User: The target is the C-terminal domain of a Streptomyces protein annotated as an alpha-L-rhamnosidase, and the binder is a nanobody.

Target: MNQTAESVGYRQLEIAPAVVGDLSHASGSYRTPQGVVSSAWNKDDRGRLTLKVGVPVGSTALVRVPADPQDHVTAHGSSRPTSEGRTADTANYRVGAGRYTFTVG

Starting nanobody: QVQLQESGGGLVQAGGSLRLSCAASGSISSALFLGWYRQAPGKLRELVAAIIFGGGIKYADSVKGRFTISRDNAKNTVYLQMNSLKAEDTAVYYCNAVLARRGRVHDYWGQGTQVTVSS

A model of the two together, with the target as the first chain:
Amino acid sequence: MNQTAESVGYRQLEIAPAVVGDLSHASGSYRTPQGVVSSAWNKDDRGRLTLKVGVPVGSTALVRVPADPQDHVTAHGSSRPTSEGRTADTANYRVGAGRYTFTVG
Amino acid sequence: QVQLQESGGGLVQAGGSLRLSCAASGSISSALFLGWYRQAPGKLRELVAAIIFGGGIKYADSVKGRFTISRDNAKNTVYLQMNSLKAEDTAVYYCNAVLARRGRVHDYWGQGTQVTVSS
């Protein structure tokens, strides 16, 4: 796998009527022949997106970060992510093996 | 700002099938989370199935092997195919989308569609 992170996703939910509200994070992972690909996102207290991606040794990935054209995106990690342009609703980065963090806003 | 509208619910006999649709008024192609929840009277709302950013898919244990979540980005629509329905699947089913808009994360919910499974 070297284009998009894929995972068997899950989340832990609080089980009570008063806790049913906005989702603030989710994470998932996916086993490939090269190892585990992971993704996780969270919303901070200002509502900003942080996205974390793990890419196994021997793999590359294209990460399509949700972002409007004028959003500022910070991208960093185990190696320098390479910007591959934007669409109307994503900022695209190519990354090699390692762990990466993207912040939008 | 984004509106979600469920459809496809109804009355069905146990063992039967239904396909729920959730049409979004805006793009869902970069969604952080697309999910179906359900709530039976007197019970807590529970996650049934979800597509998570990166393509991960999760199902509640009670529906694995019987339900399939999918999406059609060109139609901004999320689906829930429900097979081998049981009386315990009776609930109002809600669509949920978590999107990043203008640098912020937002939750959107539909108003729900009733699924009733008769024995």

Where is the binding site?

Advisor: It spans target strands carrying Trp41, Leu49, Leu51 and Pro66, and loops carrying Leu23 and the acidic Asp22, Asp68, Asp71 and Asp89. Numbering is sequential along each chain, with no antibody scheme. All structures and effects here come from a prediction model, and real binding may differ.

User: Each mutant is compared with the parent, the best design so far. Should I prioritize Ser30Asp when choosing binders to make?

Advisor: No, predicted binding falls sharply. Ser30 in CDR1 rests against target Pro66 and hydrogen-bonds to the side chain and backbone of target Asp89. The mutant has no reliable pose, plausibly because a hydroxyl donor becomes a carboxylate facing another negative charge.

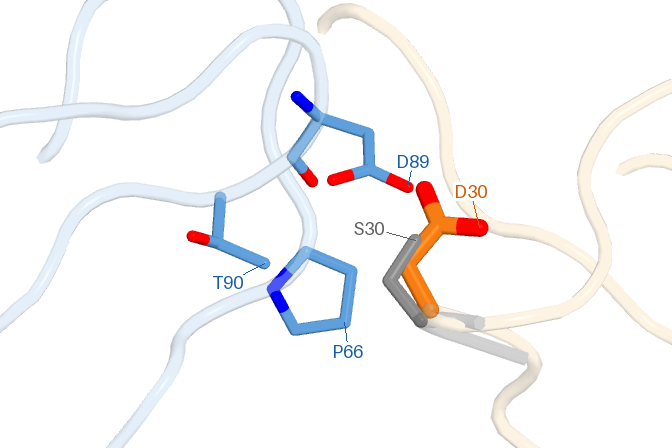
Ser30Asp is overlaid on the parent's pose near target Pro66 and Asp89, with the old side chain gray, the new one orange and target residues blue. In every panel, a dashed line is a polar contact in that particular model; a bond that most other predictions lack is treated as absent in the text.

User: How does Ile57Arg affect the thermodynamic favourability of binding?

Advisor: It is predicted to be essentially unaffected. Neither side chain at this CDR2 position keeps a lasting contact with the target, so the added charge has no evident partner. The parent stays.

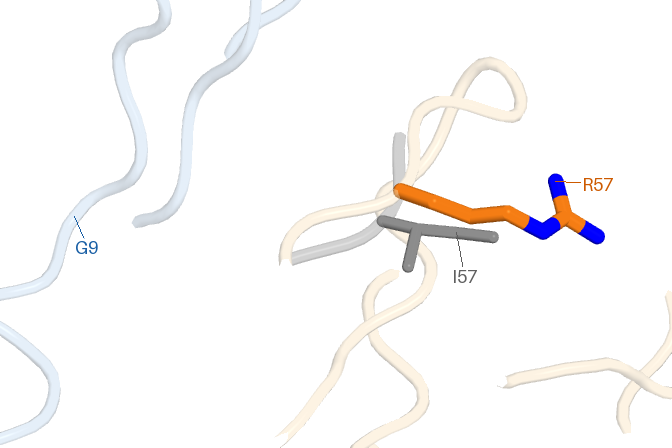
Ile57Arg is shown with target Gly9.

User: Does Ser30Gly/Phe53Leu/Ile57Leu make the association less stable?

Advisor: Yes, the modelled association is less stable, and the pose moves. Gly30 lacks the hydroxyl and only grazes target Pro66 and Asp89. In CDR2, Leu53 keeps phenylalanine's backbone hydrogen bond to target Ser39 and its packing on Leu51 and Pro66, but no longer reaches Arg64. Leu57 stays off the target. Either loss could matter, and this mutant cannot separate them.

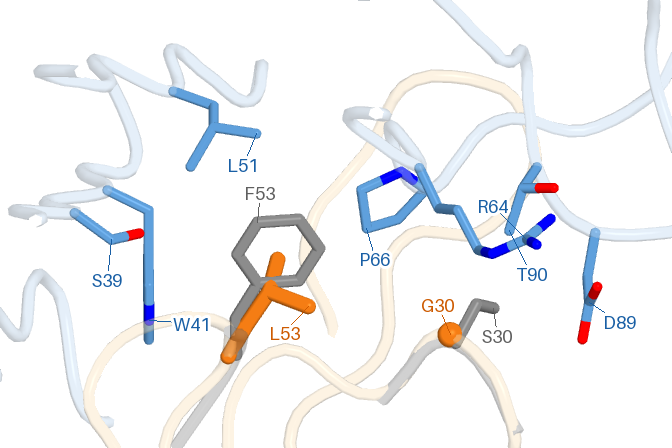
Phe53Leu and Ser30Gly are shown with target Ser39, Leu51, Arg64, Pro66 and Asp89.

User: Is Gly103Thr worth prioritizing?

Advisor: No, binding is expected to drop steeply. Gly103 in CDR3 makes a backbone hydrogen bond to target Asp71, whereas the mutant finds no dependable pose. Threonine branches right beside the backbone, which may hinder the loop shape this bond needs.

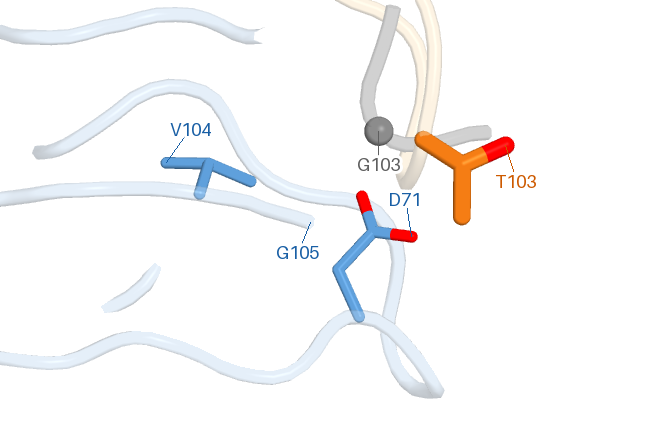
Gly103Thr is overlaid on the parent's pose near target Asp71, Val104 and Gly105.

User: What does Lys58Glu do to the favourability of binding?

Advisor: It stays about level in the prediction. Lys58 in CDR2 has no persistent contact. Glu58 touches target Leu13, while binder Phe53 loses its bond to target Ser39 and its packing on Arg64. The gain and losses may cancel, and the parent is unchanged.

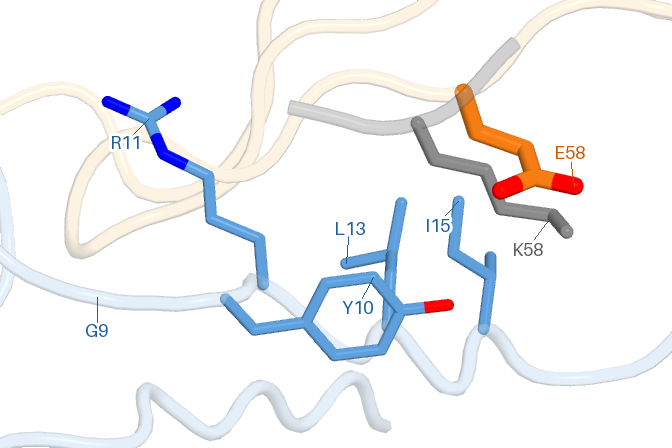
Lys58Glu is shown with target Tyr10, Arg11 and Leu13.

User: Does Val105Tyr destabilize the complex?

Advisor: Yes, severely in the model. Val105 in CDR3 nestles against target Trp41, Lys43 and Leu49, and its backbone pairs with that of target Gly47. No convincing pose emerges with tyrosine, suggesting that the ring is too large for this space.

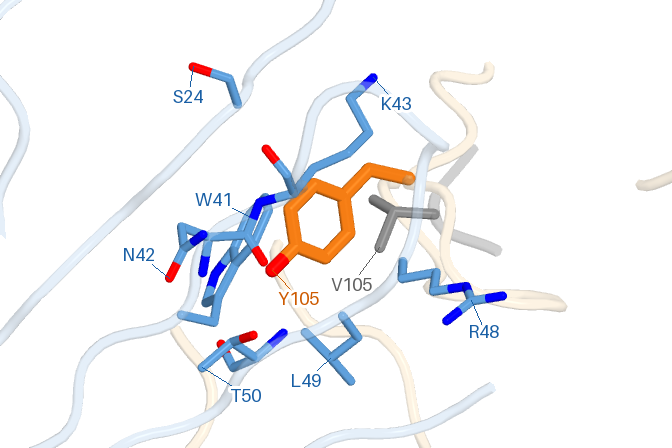
Val105Tyr is overlaid on the parent's pose near target Trp41, Lys43 and Leu49.

User: Should Gly103Asn be a priority?

Advisor: Yes, predicted binding rises, and this mutant becomes the parent. Asn103 keeps the backbone bond to target Asp71, adds packing on Asp71 and Gly105, and hydrogen-bonds to the backbone of target His72. The pose adjusts, taking binder Arg104 away from the like charge of target Arg48, though binder Asp107 loses a bond to the backbone of target Leu23. Asparagine readily adopts glycine-like backbone shapes, which may explain why it fits where threonine does not.

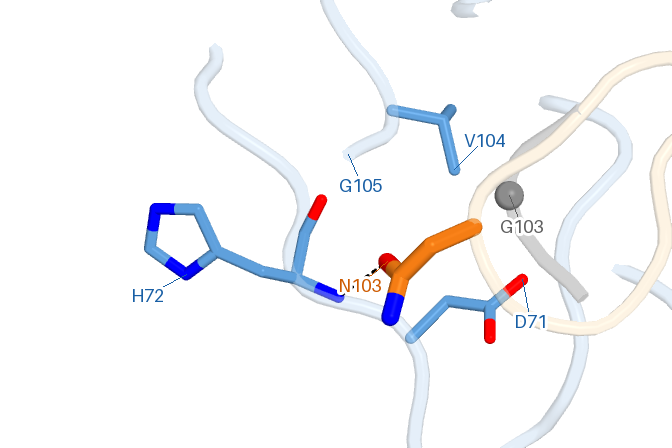
Gly103Asn is shown with target Asp71, His72 and Gly105.

User: How is the favourability of binding affected by Ile57Glu?

Advisor: The computed favourability hardly moves. Glu57, like isoleucine, has no stable partner. The pose shifts, bringing binder Leu47 against target Ile15 and binder Lys58 against target Gln12, without evident benefit. The replacement is not kept.

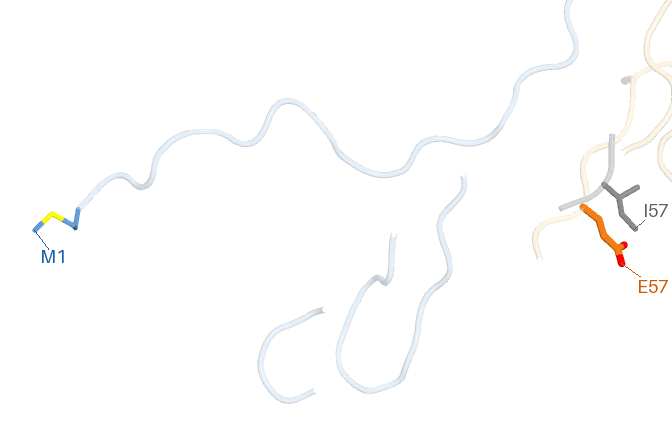
Ile57Glu is shown with target Met1.

User: Is the association less stable with Gly56Ala/Asn103Gly/Asp107Ser?

Advisor: No, it is predicted to be more stable, making this the new parent. Ala56 in CDR2 reaches target Gly28, which glycine does not. The restored Gly103 gives up asparagine's extra contacts but keeps the backbone bond to target Asp71. In CDR3, Ser107 trades aspartate's salt bridge with target Lys43 for a hydrogen bond and packing with target Asp22.

As the pose moves, binder Val105 regains target Trp41, binder Arg104 again nears target Arg48, and binder Ser30 loses some contact with target Asp89. A neutral hydroxyl plausibly suits the acidic Asp22, but no single replacement can take the credit.

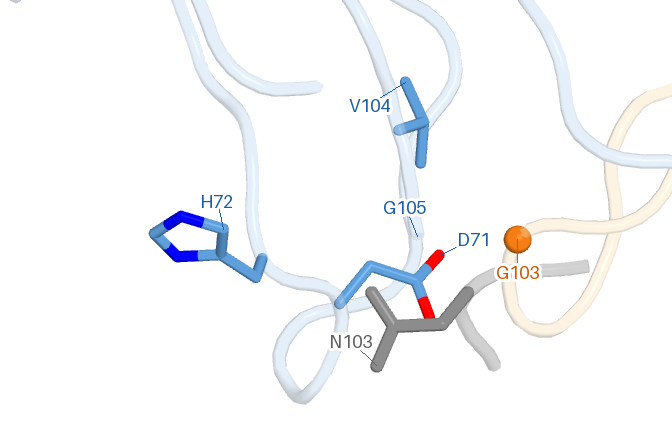
Asn103Gly is shown with target Asp71, His72 and Gly105.

User: Should I put Ser29Thr/Phe33Glu/Ala100Met high on my list?

Advisor: No, predicted binding is much weaker. In CDR1, Ser29 only brushes target Asp89 and Thr29 makes no lasting contact, while Glu33 touches target Val19 in place of phenylalanine's packing on Leu23. In CDR3, Met100 extends alanine's contact with target Pro66 to Leu49 and Val104. The pose shifts, breaking hydrogen bonds from binder Ser27 to target Asp89 and from binder Leu32 to target Trp41. A charge on a hydrophobic patch is a likely cost, though it is not isolated.

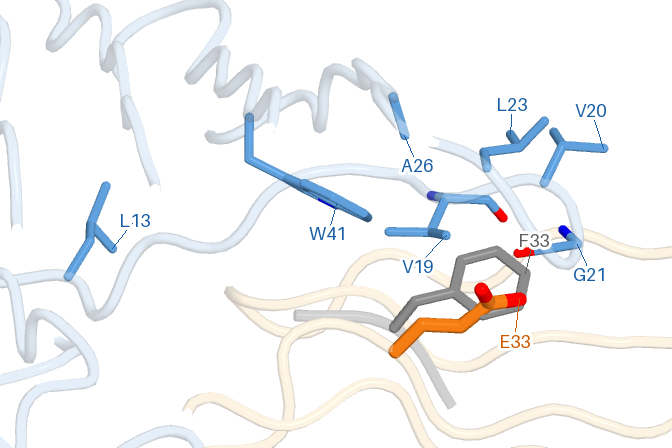
Phe33Glu is shown with target Val19, Leu23 and Trp41.

User: How does Leu32Tyr/Phe33Ser/Lys58Met affect the thermodynamics of binding?

Advisor: Binding is expected to become far less favourable. In the parent, Leu32 of CDR1 makes a backbone bond to target Trp41 and packs on Trp41 and Leu49, Phe33 covers target Leu23, and Lys58 now lies against target Tyr10 and Leu13. The mutant has no trustworthy pose. Crowding by Tyr32 and lost hydrophobic cover with Ser33 are both possible causes.

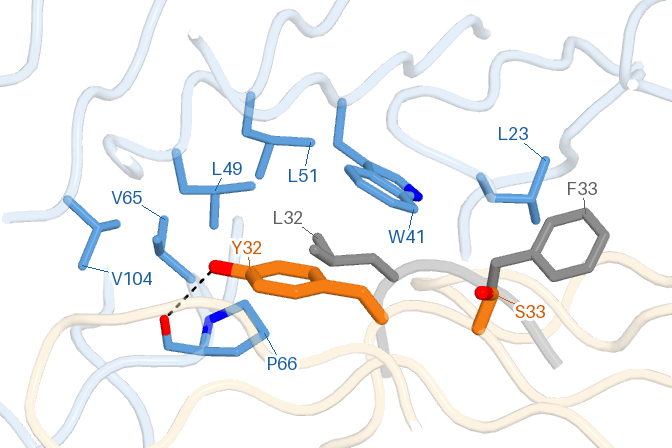
Leu32Tyr and Phe33Ser are shown with target Leu23, Trp41 and Leu49.

User: Does Lys58Glu alone make this parent's complex less stable?

Advisor: Yes, modelled stability falls. Glu58 keeps target Leu13, exchanges Tyr10 for Arg11 and hydrogen-bonds to the backbone of Gln12. These contacts do not clearly explain the drop. The same replacement is neutral in the starting design, where lysine has no regular partner, so its cost may depend on the pose.

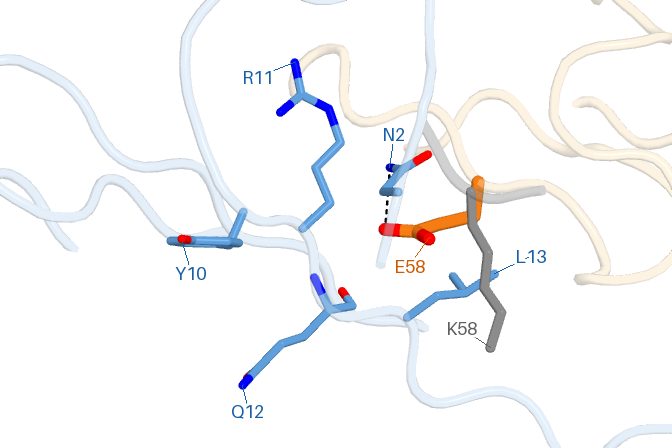
Lys58Glu is shown with target Tyr10, Arg11, Gln12 and Leu13.

User: Does Phe33Tyr/Phe53Leu/Gly54Asn deserve priority?

Advisor: No, computed binding falls a long way. Tyr33 still packs on target Leu23. Leu53 holds target Leu51 and Pro66 but loses Arg64 and the backbone bond to Ser39. Beside it, Asn54 bonds to target Ser39, replacing glycine's backbone bond to Tyr30. Binder Ser30 regains its bond to the backbone of target Asp89, yet the disturbance in CDR2 may outweigh that.

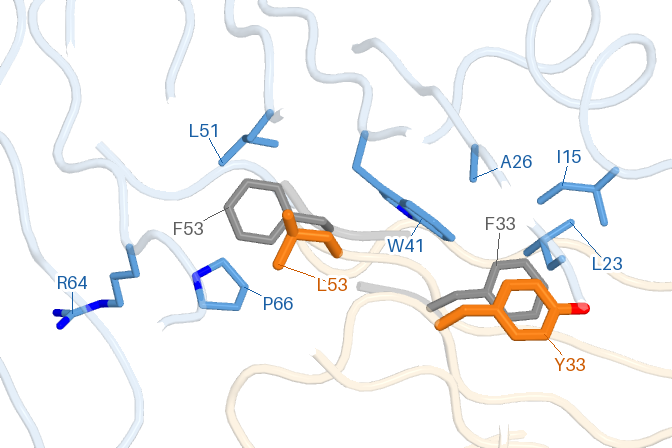
Phe53Leu and Phe33Tyr are shown with target Leu23, Leu51, Arg64 and Pro66.

User: How is the favourability of binding affected by Ala100Leu?

Advisor: It goes up in the prediction, and this mutant becomes the parent. Alanine touches only target Pro66, while leucine also reaches Leu49, Ala67 and Val104, probably burying more hydrophobic surface. Binder Ser30 recovers its bond to the backbone of target Asp89, and binder Val105 slips off target Trp41. Met100 reaches much the same patch, hinting that its mutant suffers from the accompanying replacements.

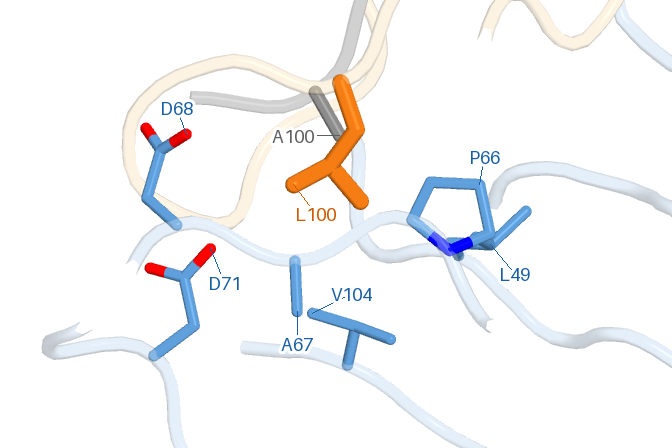
Ala100Leu is shown with target Leu49, Pro66, Ala67 and Val104.

User: Does Phe53Ser/Gly54Val/Arg104Phe make the association less stable?

Advisor: Yes, far less stable in the model, with no credible pose. Ser53 removes the ring lying on target Leu51, Arg64 and Pro66. Val54 adds bulk where glycine skims target Tyr30 and Ser39. Phe104 removes a positive charge near target Arg48, but replaces a CDR3 arginine that packs on Gly47 and Arg48 and bonds to the backbone of Arg46. Any of these changes could contribute.

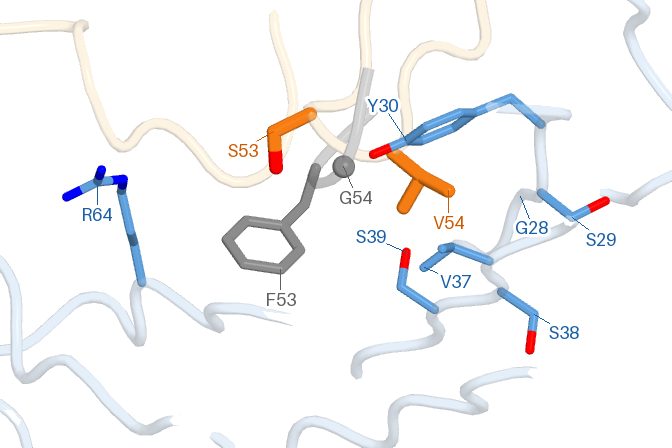
Phe53Ser and Gly54Val are overlaid on the parent's pose near target Tyr30, Ser39 and Arg64.

User: Should I prioritize Ile57Glu in this parent?

Advisor: There is no particular reason to, as predicted binding is about the same. Neither residue holds a contact with the target, and the parent stays.

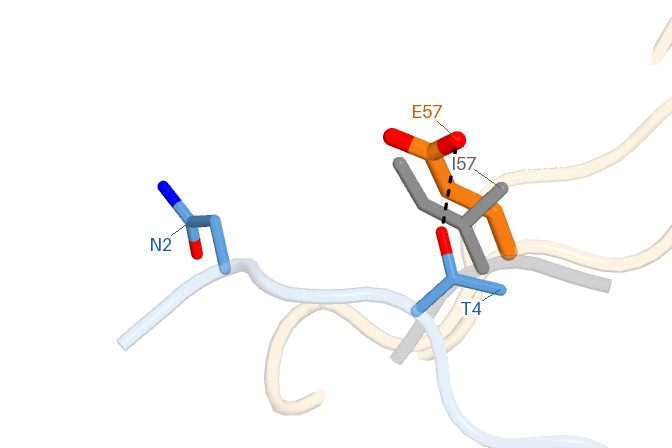
Ile57Glu is shown with target Asn2 and Thr4.

User: Which design is best overall?

Advisor: The one carrying Gly56Ala/Ala100Leu/Asp107Ser, with position 103 back at glycine. It is predicted to bind far better than the start, although confidence in its interface is only moderate.

Final nanobody: QVQLQESGGGLVQAGGSLRLSCAASGSISSALFLGWYRQAPGKLRELVAAIIFGGAIKYADSVKGRFTISRDNAKNTVYLQMNSLKAEDTAVYYCNAVLLRRGRVHSYWGQGTQVTVSS

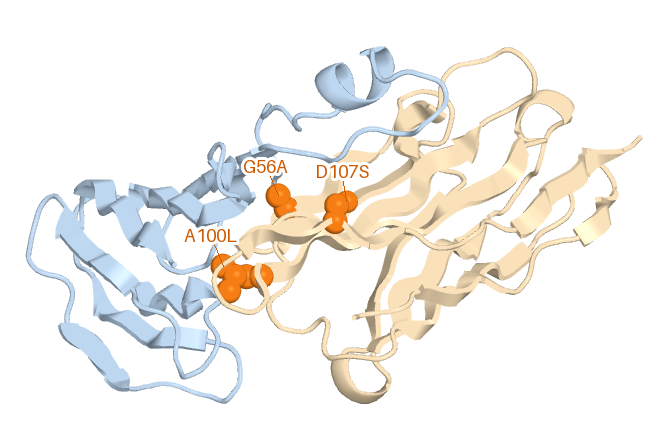
The final complex shows the target in pale blue, the binder in pale orange, and side chains differing from the start as orange spheres.

User: What does this target want from a binder?

Advisor: The predictions favor hydrophobic side chains of the right size over target Leu23, Trp41, Leu49, Leu51 and Pro66. Leucine at binder position 100 and valine at 105 have support from single replacements. Leu32, Phe33 and Phe53 also carry the interface, though they are only changed in combination.

Around that core, the models favor small hydroxyl groups facing acidic residues: binder Ser27, Ser29 and Ser30 at target Asp89, and binder Ser107 at target Asp22. Glycine or asparagine at binder 103 preserves the backbone bond to target Asp71. Binder position 57 tolerates either charge, while Ala56 makes a contact whose separate value is unknown.

The predictions argue against aspartate at binder 30, threonine at 103, tyrosine at 105 and, depending on the parent, glutamate at 58. More tentatively, they disfavor losing the aromatic rings at 33 and 53 or enlarging Leu32 and Gly54.